Mutating a nanobody against a Clostridiaceae chorismate mutase

This site on a Clostridiaceae chorismate mutase poses a problem of mixed chemistry. Small and nonpolar side chains lie among charged ones on short stretches of helix, beside glycine-containing loops with exposed backbone. A binder has to cover the nonpolar surface while accommodating the polar groups around it.

Target sequence: MIAIRGATTIDTDTPVKIKEATVELMRELIAQNGLKPEKMISVLFTATKDICSAYPGKYLREELGITDVPILHFQEMDVQGALGLCIRVMIHYDASVPGTSVYLRKAKSLRPDLAGAAEDSQR

Starting nanobody: EVQLVESGGGQVETGGSLRLSCQASGSTSDILMMAWFRQRPGKEREFVATIWLPGGSTTYGSSVKGRFTISRDNAKSTVYLQMNSLKPEDTAVYYCYAFSRRDASWGQGTQVTVSS

This is the structural model for those sequences.
Amino acid sequence: MIAIRGATTIDTDTPVKIKEATVELMRELIAQNGLKPEKMISVLFTATKDICSAYPGKYLREELGITDVPILHFQEMDVQGALGLCIRVMIHYDASVPGTSVYLRKAKSLRPDLAGAAEDSQR
Amino acid sequence: EVQLVESGGGQVETGGSLRLSCQASGSTSDILMMAWFRQRPGKEREFVATIWLPGGSTTYGSSVKGRFTISRDNAKSTVYLQMNSLKPEDTAVYYCYAFSRRDASWGQGTQVTVSS
Repeated sequence: MIAIRGATTIDTDTPVKIKEATVELMRELIAQNGLKPEKMISVLFTATKDICSAYPGKYLREELGITDVPILHFQEMDVQGALGLCIRVMIHYDASVPGTSVYLRKAKSLRPDLAGAAEDSQR
Repeated sequence: EVQLVESGGGQVETGGSLRLSCQASGSTSDILMMAWFRQRPGKEREFVATIWLPGGSTTYGSSVKGRFTISRDNAKSTVYLQMNSLKPEDTAVYYCYAFSRRDASWGQGTQVTVSS
């Protein structure tokens, strides 16, 4: 079993913006890892406290048809200076090879080491 | 259920080009995304490129960005991988992947060999 992580942001707390960002993030996680829905064990979402207009997991079910995976939603810790309007996800997945994490939009700042270290492997 | 068949693999010299094809059959109207992966000798399978069929957005692995282009033929449920400026490090079995609603499928793979 492996865990695959991702994060993204929205600019306004609305159901439409949450849907767009969640679908974009999940599409990239699926595409970059070649995920099979029947191998997904659980999907855990967090959202910062400034996101309260919809559940991201609703759109995983409605837009991507992933309906048989247990989904939980959590409120992210309210840490001073932390990135706001942020949706994070962790997918527990039935595989033995580590997956590829995906950080989109302003959430790229959460893993500057992935952007720099992975891109700078030549040196 | 979707079946995927890759073609277009073969041998090519460093700096050359190849175009891979992946034809989907079966429940093709349910396909949301198609992608290419590769497995280099002694390595794990790795992401190469993806195309999301609604809207046509594409993403590339860092090692192939700028050299490879994924595209689709909307009429034929076919996805292509144009591989330019090929290097010996691109030698691999290339796999097609399709994500449908509640399902995903892999092709059998096509060998690409890049010689010096």

The structures are computed, and each effect on binding is a calculated estimate, not a measurement. Numbering is sequential along each chain and follows no antibody scheme. Every mutation is in the nanobody, and each candidate is made from, and compared with, the best design so far.

1. P54R replaces a CDR2 proline that only grazes the target's R27. The mutation is predicted to be severely damaging. No reliable binding arrangement emerges, so the cause is uncertain; the loop may need proline's rigidity, or the added positive charge may repel R27.

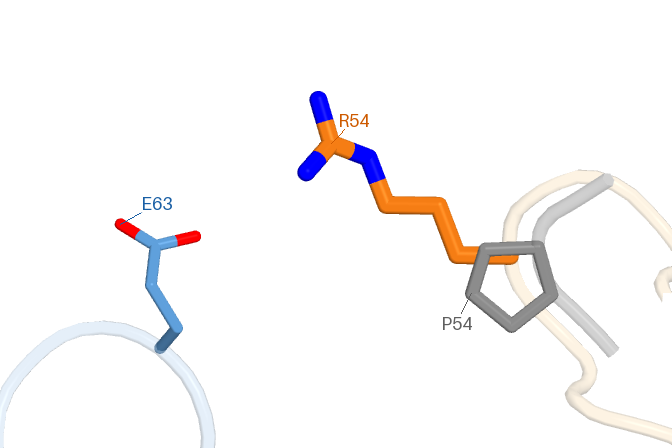
P54R near target E63, with the old side chain in gray, the new one in orange and target residues in blue. Only one of the repeated predictions is pictured each time, with dashes for its possible hydrogen bonds; the text follows the consensus of the predictions, so the two can differ.

2. F99L alters a CDR3 phenylalanine resting against the target's I30, P37 and I66. This candidate comes out behind in the prediction and cannot be placed on the target with confidence. Leucine is also hydrophobic, but may lack the reach and flat face to span this patch.

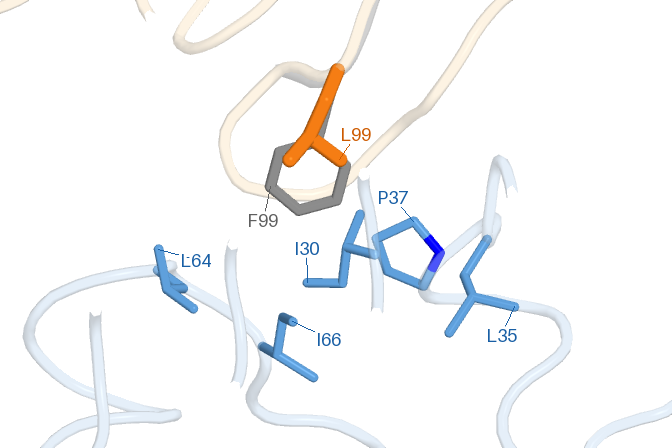
F99L with target I30, L35, P37, L64 and I66.

3. M33F changes a CDR1 methionine lying against the target's I30 and A31. It is predicted to strengthen binding greatly. The ring keeps those contacts and also meets target R27, while nanobody R102 gains a backbone-to-backbone hydrogen bond with target L64. A broad, rigid side chain plausibly fits the helix face better. M33F is carried forward.

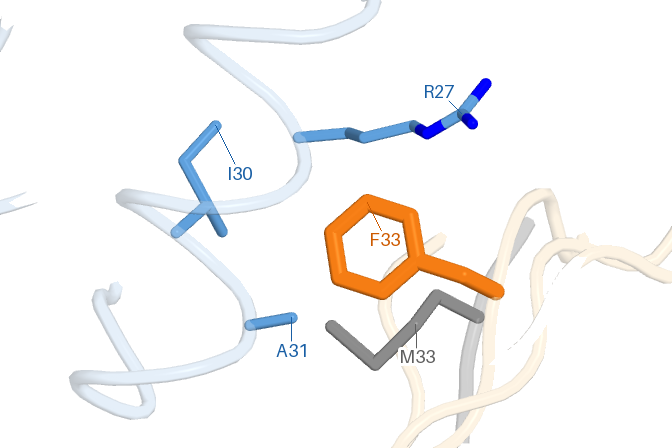
M33F with target R27, I30 and A31.

4. A104L enlarges a CDR3 alanine that touches the target's K36. The prediction puts this candidate far behind, without a dependable model of the complex. There may be little room for more than a methyl group here.

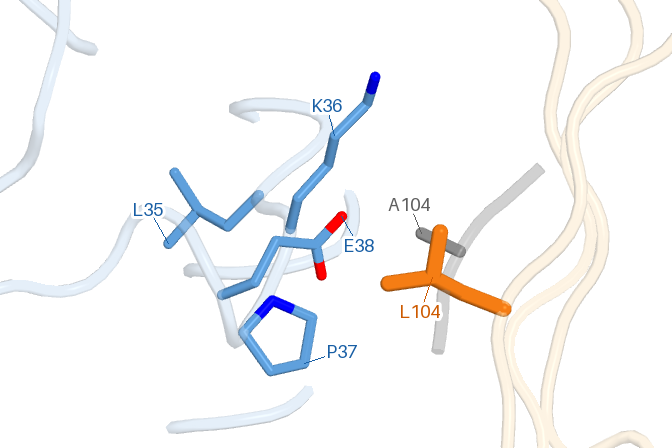
A104L with target L35, K36, P37 and E38.

5. T50L swaps out a CDR2 threonine in contact with the target's A31. Binding is predicted to weaken sharply, and the nanobody's placement becomes uncertain. Since alanine protrudes so little, the two surfaces probably lie close, and a longer side chain could hold them apart.

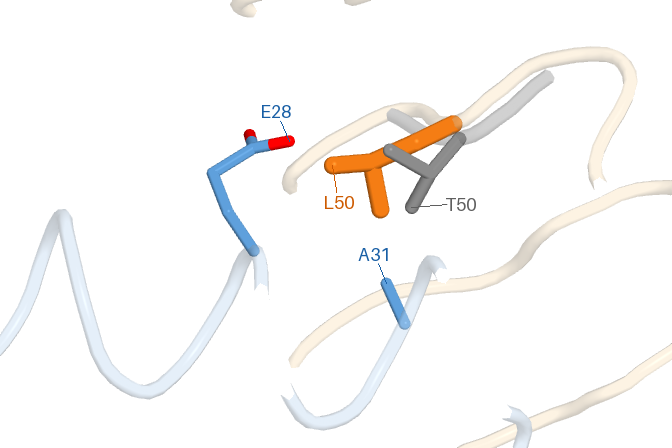
T50L with target E28 and A31.

6. F99L is tried again, now alongside F33, with the CDR3 ring still covering the target's I30, P37 and I66. It is predicted to be highly damaging. Again no trustworthy arrangement is found, which suggests that an aromatic residue at 33 cannot stand in for one at 99.

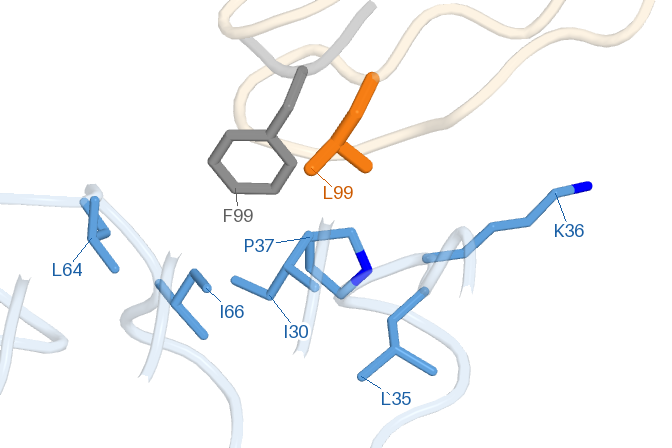
F99L with target I30, P37, L64 and I66 and their neighbors.

7. R101G removes a CDR3 side chain from a residue that hydrogen-bonds to the backbone of the target's E62 and E63 and leans on G65. The mutation is predicted to be tolerated. Glycine only skims target P37 and L64 to I66; nanobody R102 loses its bond to L64, while Y97 gains contact with target L35. The arginine's bonds may be worth little against competing water. R101 stays.

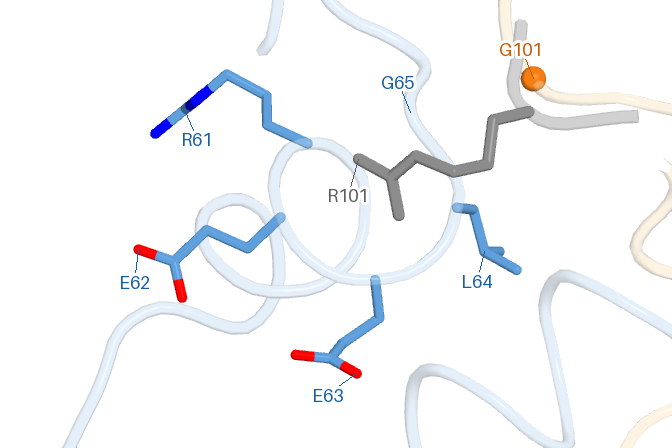
R101G with target R61, E62, E63, L64 and G65.

8. D103K reverses the charge of a CDR3 aspartate close to the target's similarly negative E38. The candidate comes out far behind in the prediction. Lysine forms no salt bridge with E38 and merely brushes target P37. The aspartate may help shape the loop, or a positive charge may sit poorly near target K36.

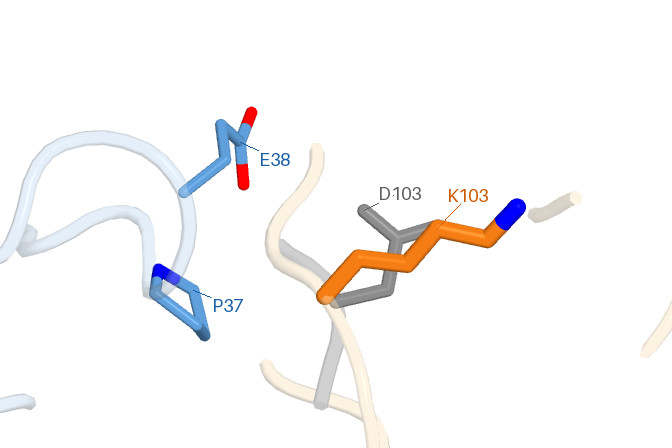
D103K with target P37 and E38.

9. A104Y puts an aromatic ring in place of the alanine touching the target's K36. A large loss of binding is predicted. Yet tyrosine contacts target K36, P37 and E38 and hydrogen-bonds to E38, so the contacts do not explain the result. Taken with A104L, it suggests that bulk here strains the fit of CDR3.

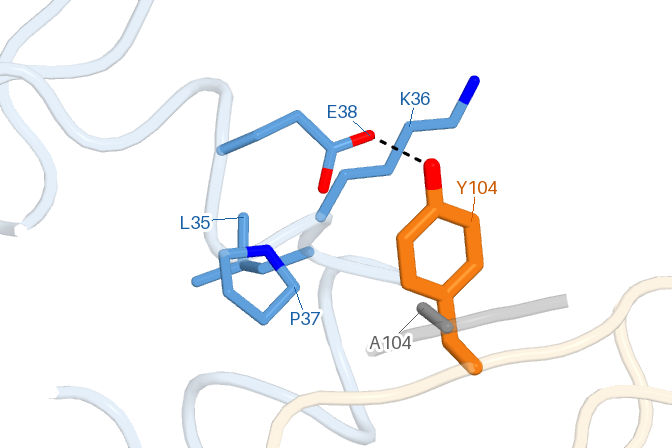
A104Y with target L35, K36, P37 and E38.

10. T59Y replaces a CDR2 threonine that touches and hydrogen-bonds to the target's E28. This is predicted to weaken binding substantially. Tyrosine still lies against E28, but the hydrogen bond is gone, as is the distant one between nanobody R102 and target L64. Its hydroxyl probably sits too far out to do threonine's job.

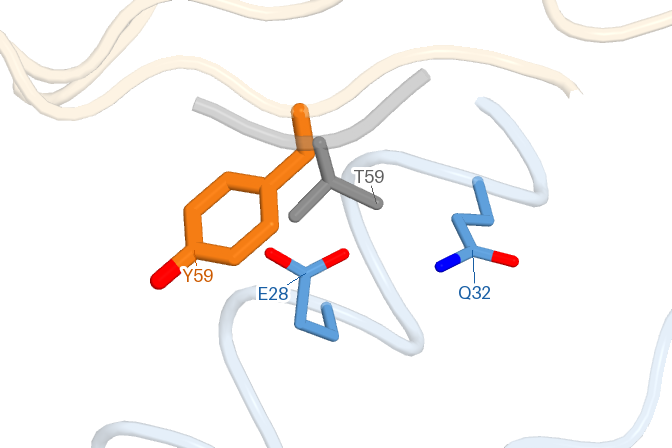
T59Y with target E28 and Q32.

11. Y97I changes the tyrosine at the base of CDR3, which covers the target's G34 and hydrogen-bonds to the backbone of L35. The prediction is strongly unfavorable and leaves the binding arrangement unresolved. Isoleucine offers neither a flat ring to lay over glycine nor a hydroxyl, and either loss could matter.

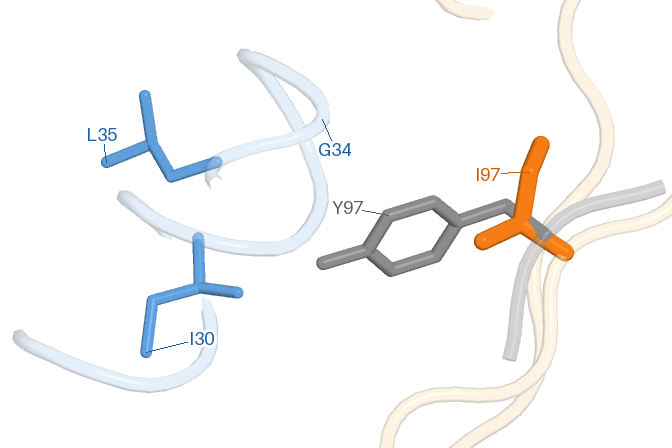
Y97I with target I30, G34 and L35.

12. T59W substitutes tryptophan for the threonine bonded to the target's E28. It is predicted to be very damaging, and no convincing complex results. As with tyrosine, a large ring seems a poor replacement for a short hydrogen-bond donor.

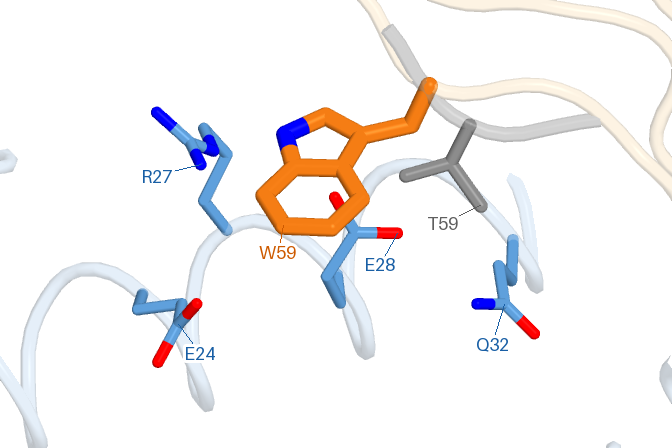
T59W with target E24, R27, E28 and Q32.

13. R102G strips a CDR3 arginine that touches the target's G65, forms a salt bridge with D68 and shares a backbone hydrogen bond with L64. The mutation is predicted to be advantageous. Only the backbone bond survives, while nanobody R101 settles against target L64 and releases the backbone of E63. Glycine may let the loop adopt a more comfortable shape, outweighing the salt bridge. R102G joins M33F in the best design so far.

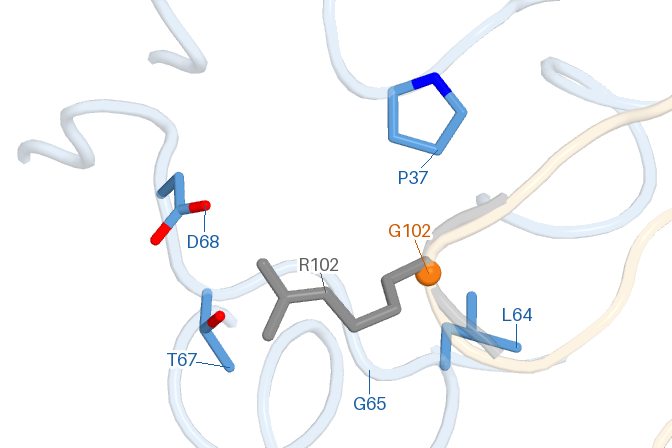
R102G with target P37, L64, G65, T67 and D68.

14. F33M restores methionine where the CDR1 ring meets the target's R27, I30 and A31. This candidate comes out behind in the prediction. Methionine reaches the same residues, and nanobody W52 even gains contact with target L64. Phenylalanine's advantage therefore seems to lie in shape or rigidity more than in simply reaching R27.

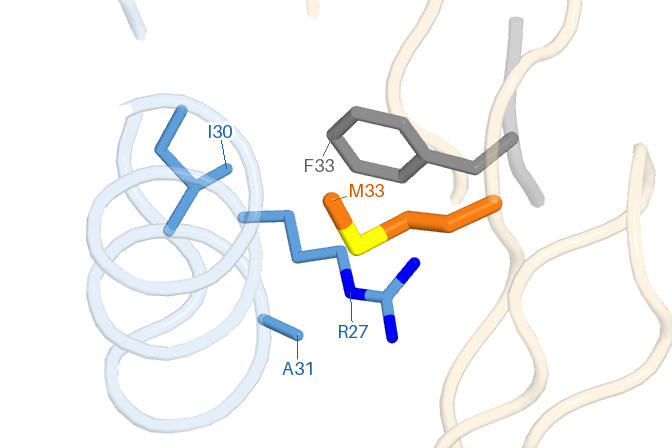
F33M with target R27, I30 and A31.

15. D103R places arginine at the aspartate near the target's E38. Predicted binding weakens markedly, and the model gives no secure placement. Both positive replacements fare badly, so the nearby like charge is evidently a poor guide to what this position needs.

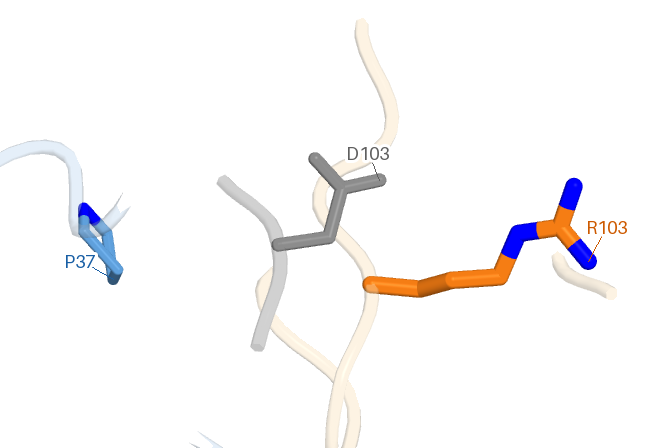
D103R with target P37.

16. F33R exchanges the ring on the target's R27, I30 and A31 for a charged side chain. The candidate falls far behind in the prediction, with no reliable bound structure. Arginine would probably bury its charge against nonpolar surface and bring it close to the positive R27.

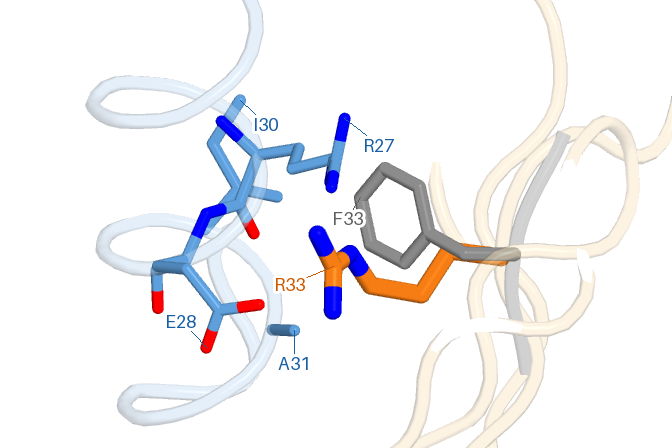
F33R laid onto the earlier design's pose, with target R27, E28, I30 and A31.

17. W52D replaces a CDR2 tryptophan lying against the target's V23 and R27. It is predicted to be tolerated, with no clear gain. Aspartate gives up V23 but still touches R27 and forms a salt bridge with it; nanobody R101 trades its contact with target L64 for a bond to the E63 backbone. Charge pairing may roughly repay the lost ring. W52 is retained.

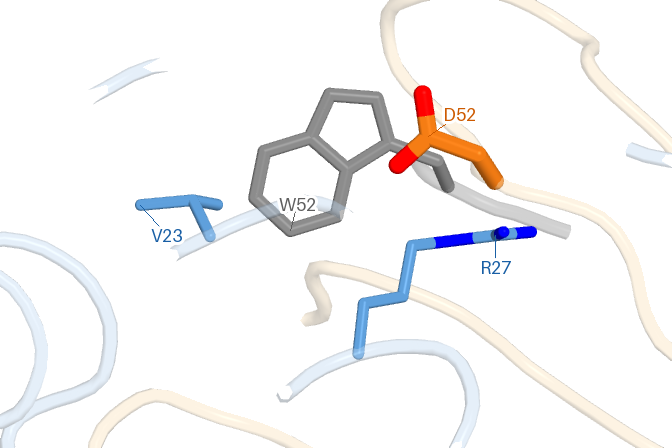
W52D with target V23 and R27.

18. S57D adds a charge at a CDR2 serine that hydrogen-bonds to the target's R27. The prediction comes out about level. The hydrogen bond becomes a salt bridge, whose extra attraction may be offset by the cost of drawing aspartate out of water. S57 remains.

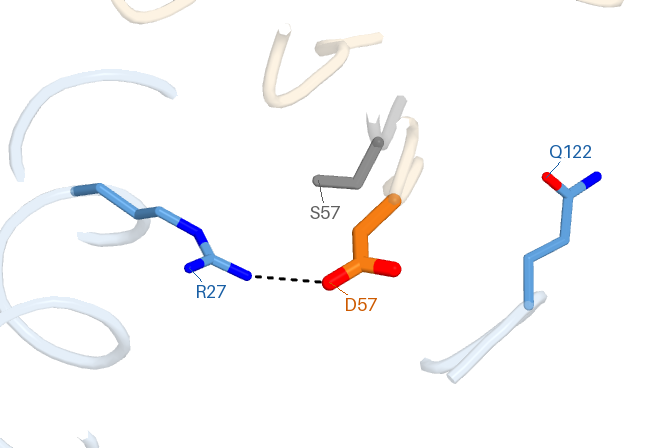
S57D with target R27 and Q122.

19. F99Y adds a hydroxyl to the CDR3 ring over the target's I30, P37 and I66. Predicted binding is essentially unchanged, and F99 is kept. Tyrosine holds on to I30 and P37, and exchanges I66 for target L64, hydrogen-bonding to its backbone. Set beside the leucine results, this points to the aromatic ring as the important feature.

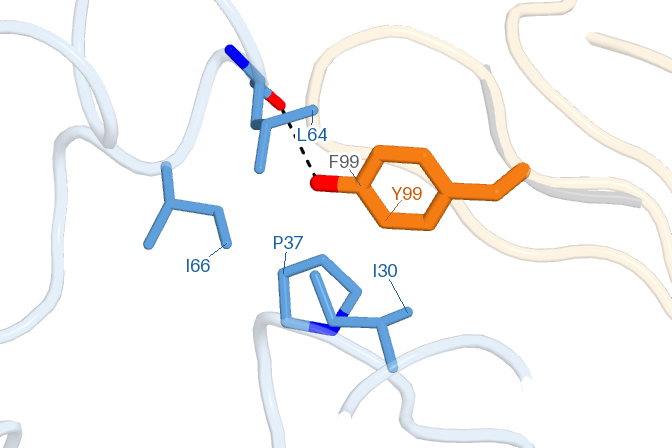
F99Y with target I30, P37, L64 and I66.

The best design overall is candidate 13, carrying M33F and R102G. It comes out far ahead of the starting nanobody in the prediction, and its interface is modelled with confidence.

Final nanobody: EVQLVESGGGQVETGGSLRLSCQASGSTSDILFMAWFRQRPGKEREFVATIWLPGGSTTYGSSVKGRFTISRDNAKSTVYLQMNSLKPEDTAVYYCYAFSRGDASWGQGTQVTVSS

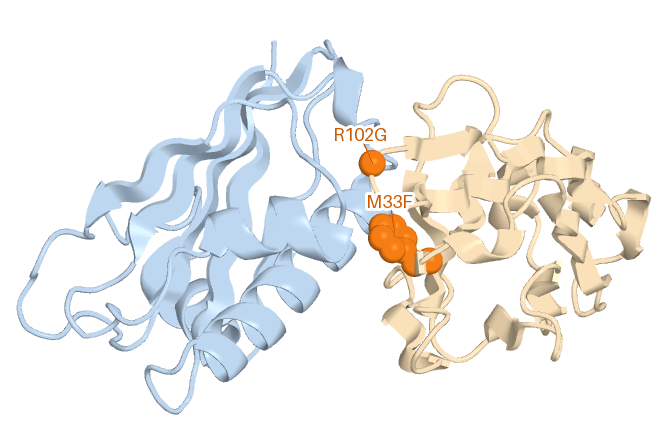
The whole final complex, with the target in pale blue, the nanobody in pale orange and the positions changed by M33F and R102G as orange spheres.

For this target, the predictions favor aromatic rings at the center of the interface. Nanobody position 33 prefers phenylalanine over the target's R27, I30 and A31. Position 99 takes phenylalanine or tyrosine against target I30 and P37, and 97 favors tyrosine, which covers target G34 and bonds to the L35 backbone. Framework residues F37, F47 and W106 extend the cover over target A31 to G34, though they are untested.

Around these rings, the predictions favor compact residues: threonine at nanobody 50 against target A31, threonine at 59 bonded to target E28, and alanine at 104 beside target K36. Glycine at 102 keeps the backbone bond to target L64 and is preferred to arginine. Positions 52 and 57 accept aspartate opposite target R27, and 101 accepts glycine, all without predicted gain.

The changes to avoid, by these predictions, are added bulk at nanobody 50, 59 or 104, aliphatic replacements for the rings at 33, 97 or 99, and positive charge at 33, 54 or 103. An extra hydrogen bond or salt bridge is not in itself a sign of stronger predicted binding here; close fit to the target's helix and adjoining loops appears to matter more.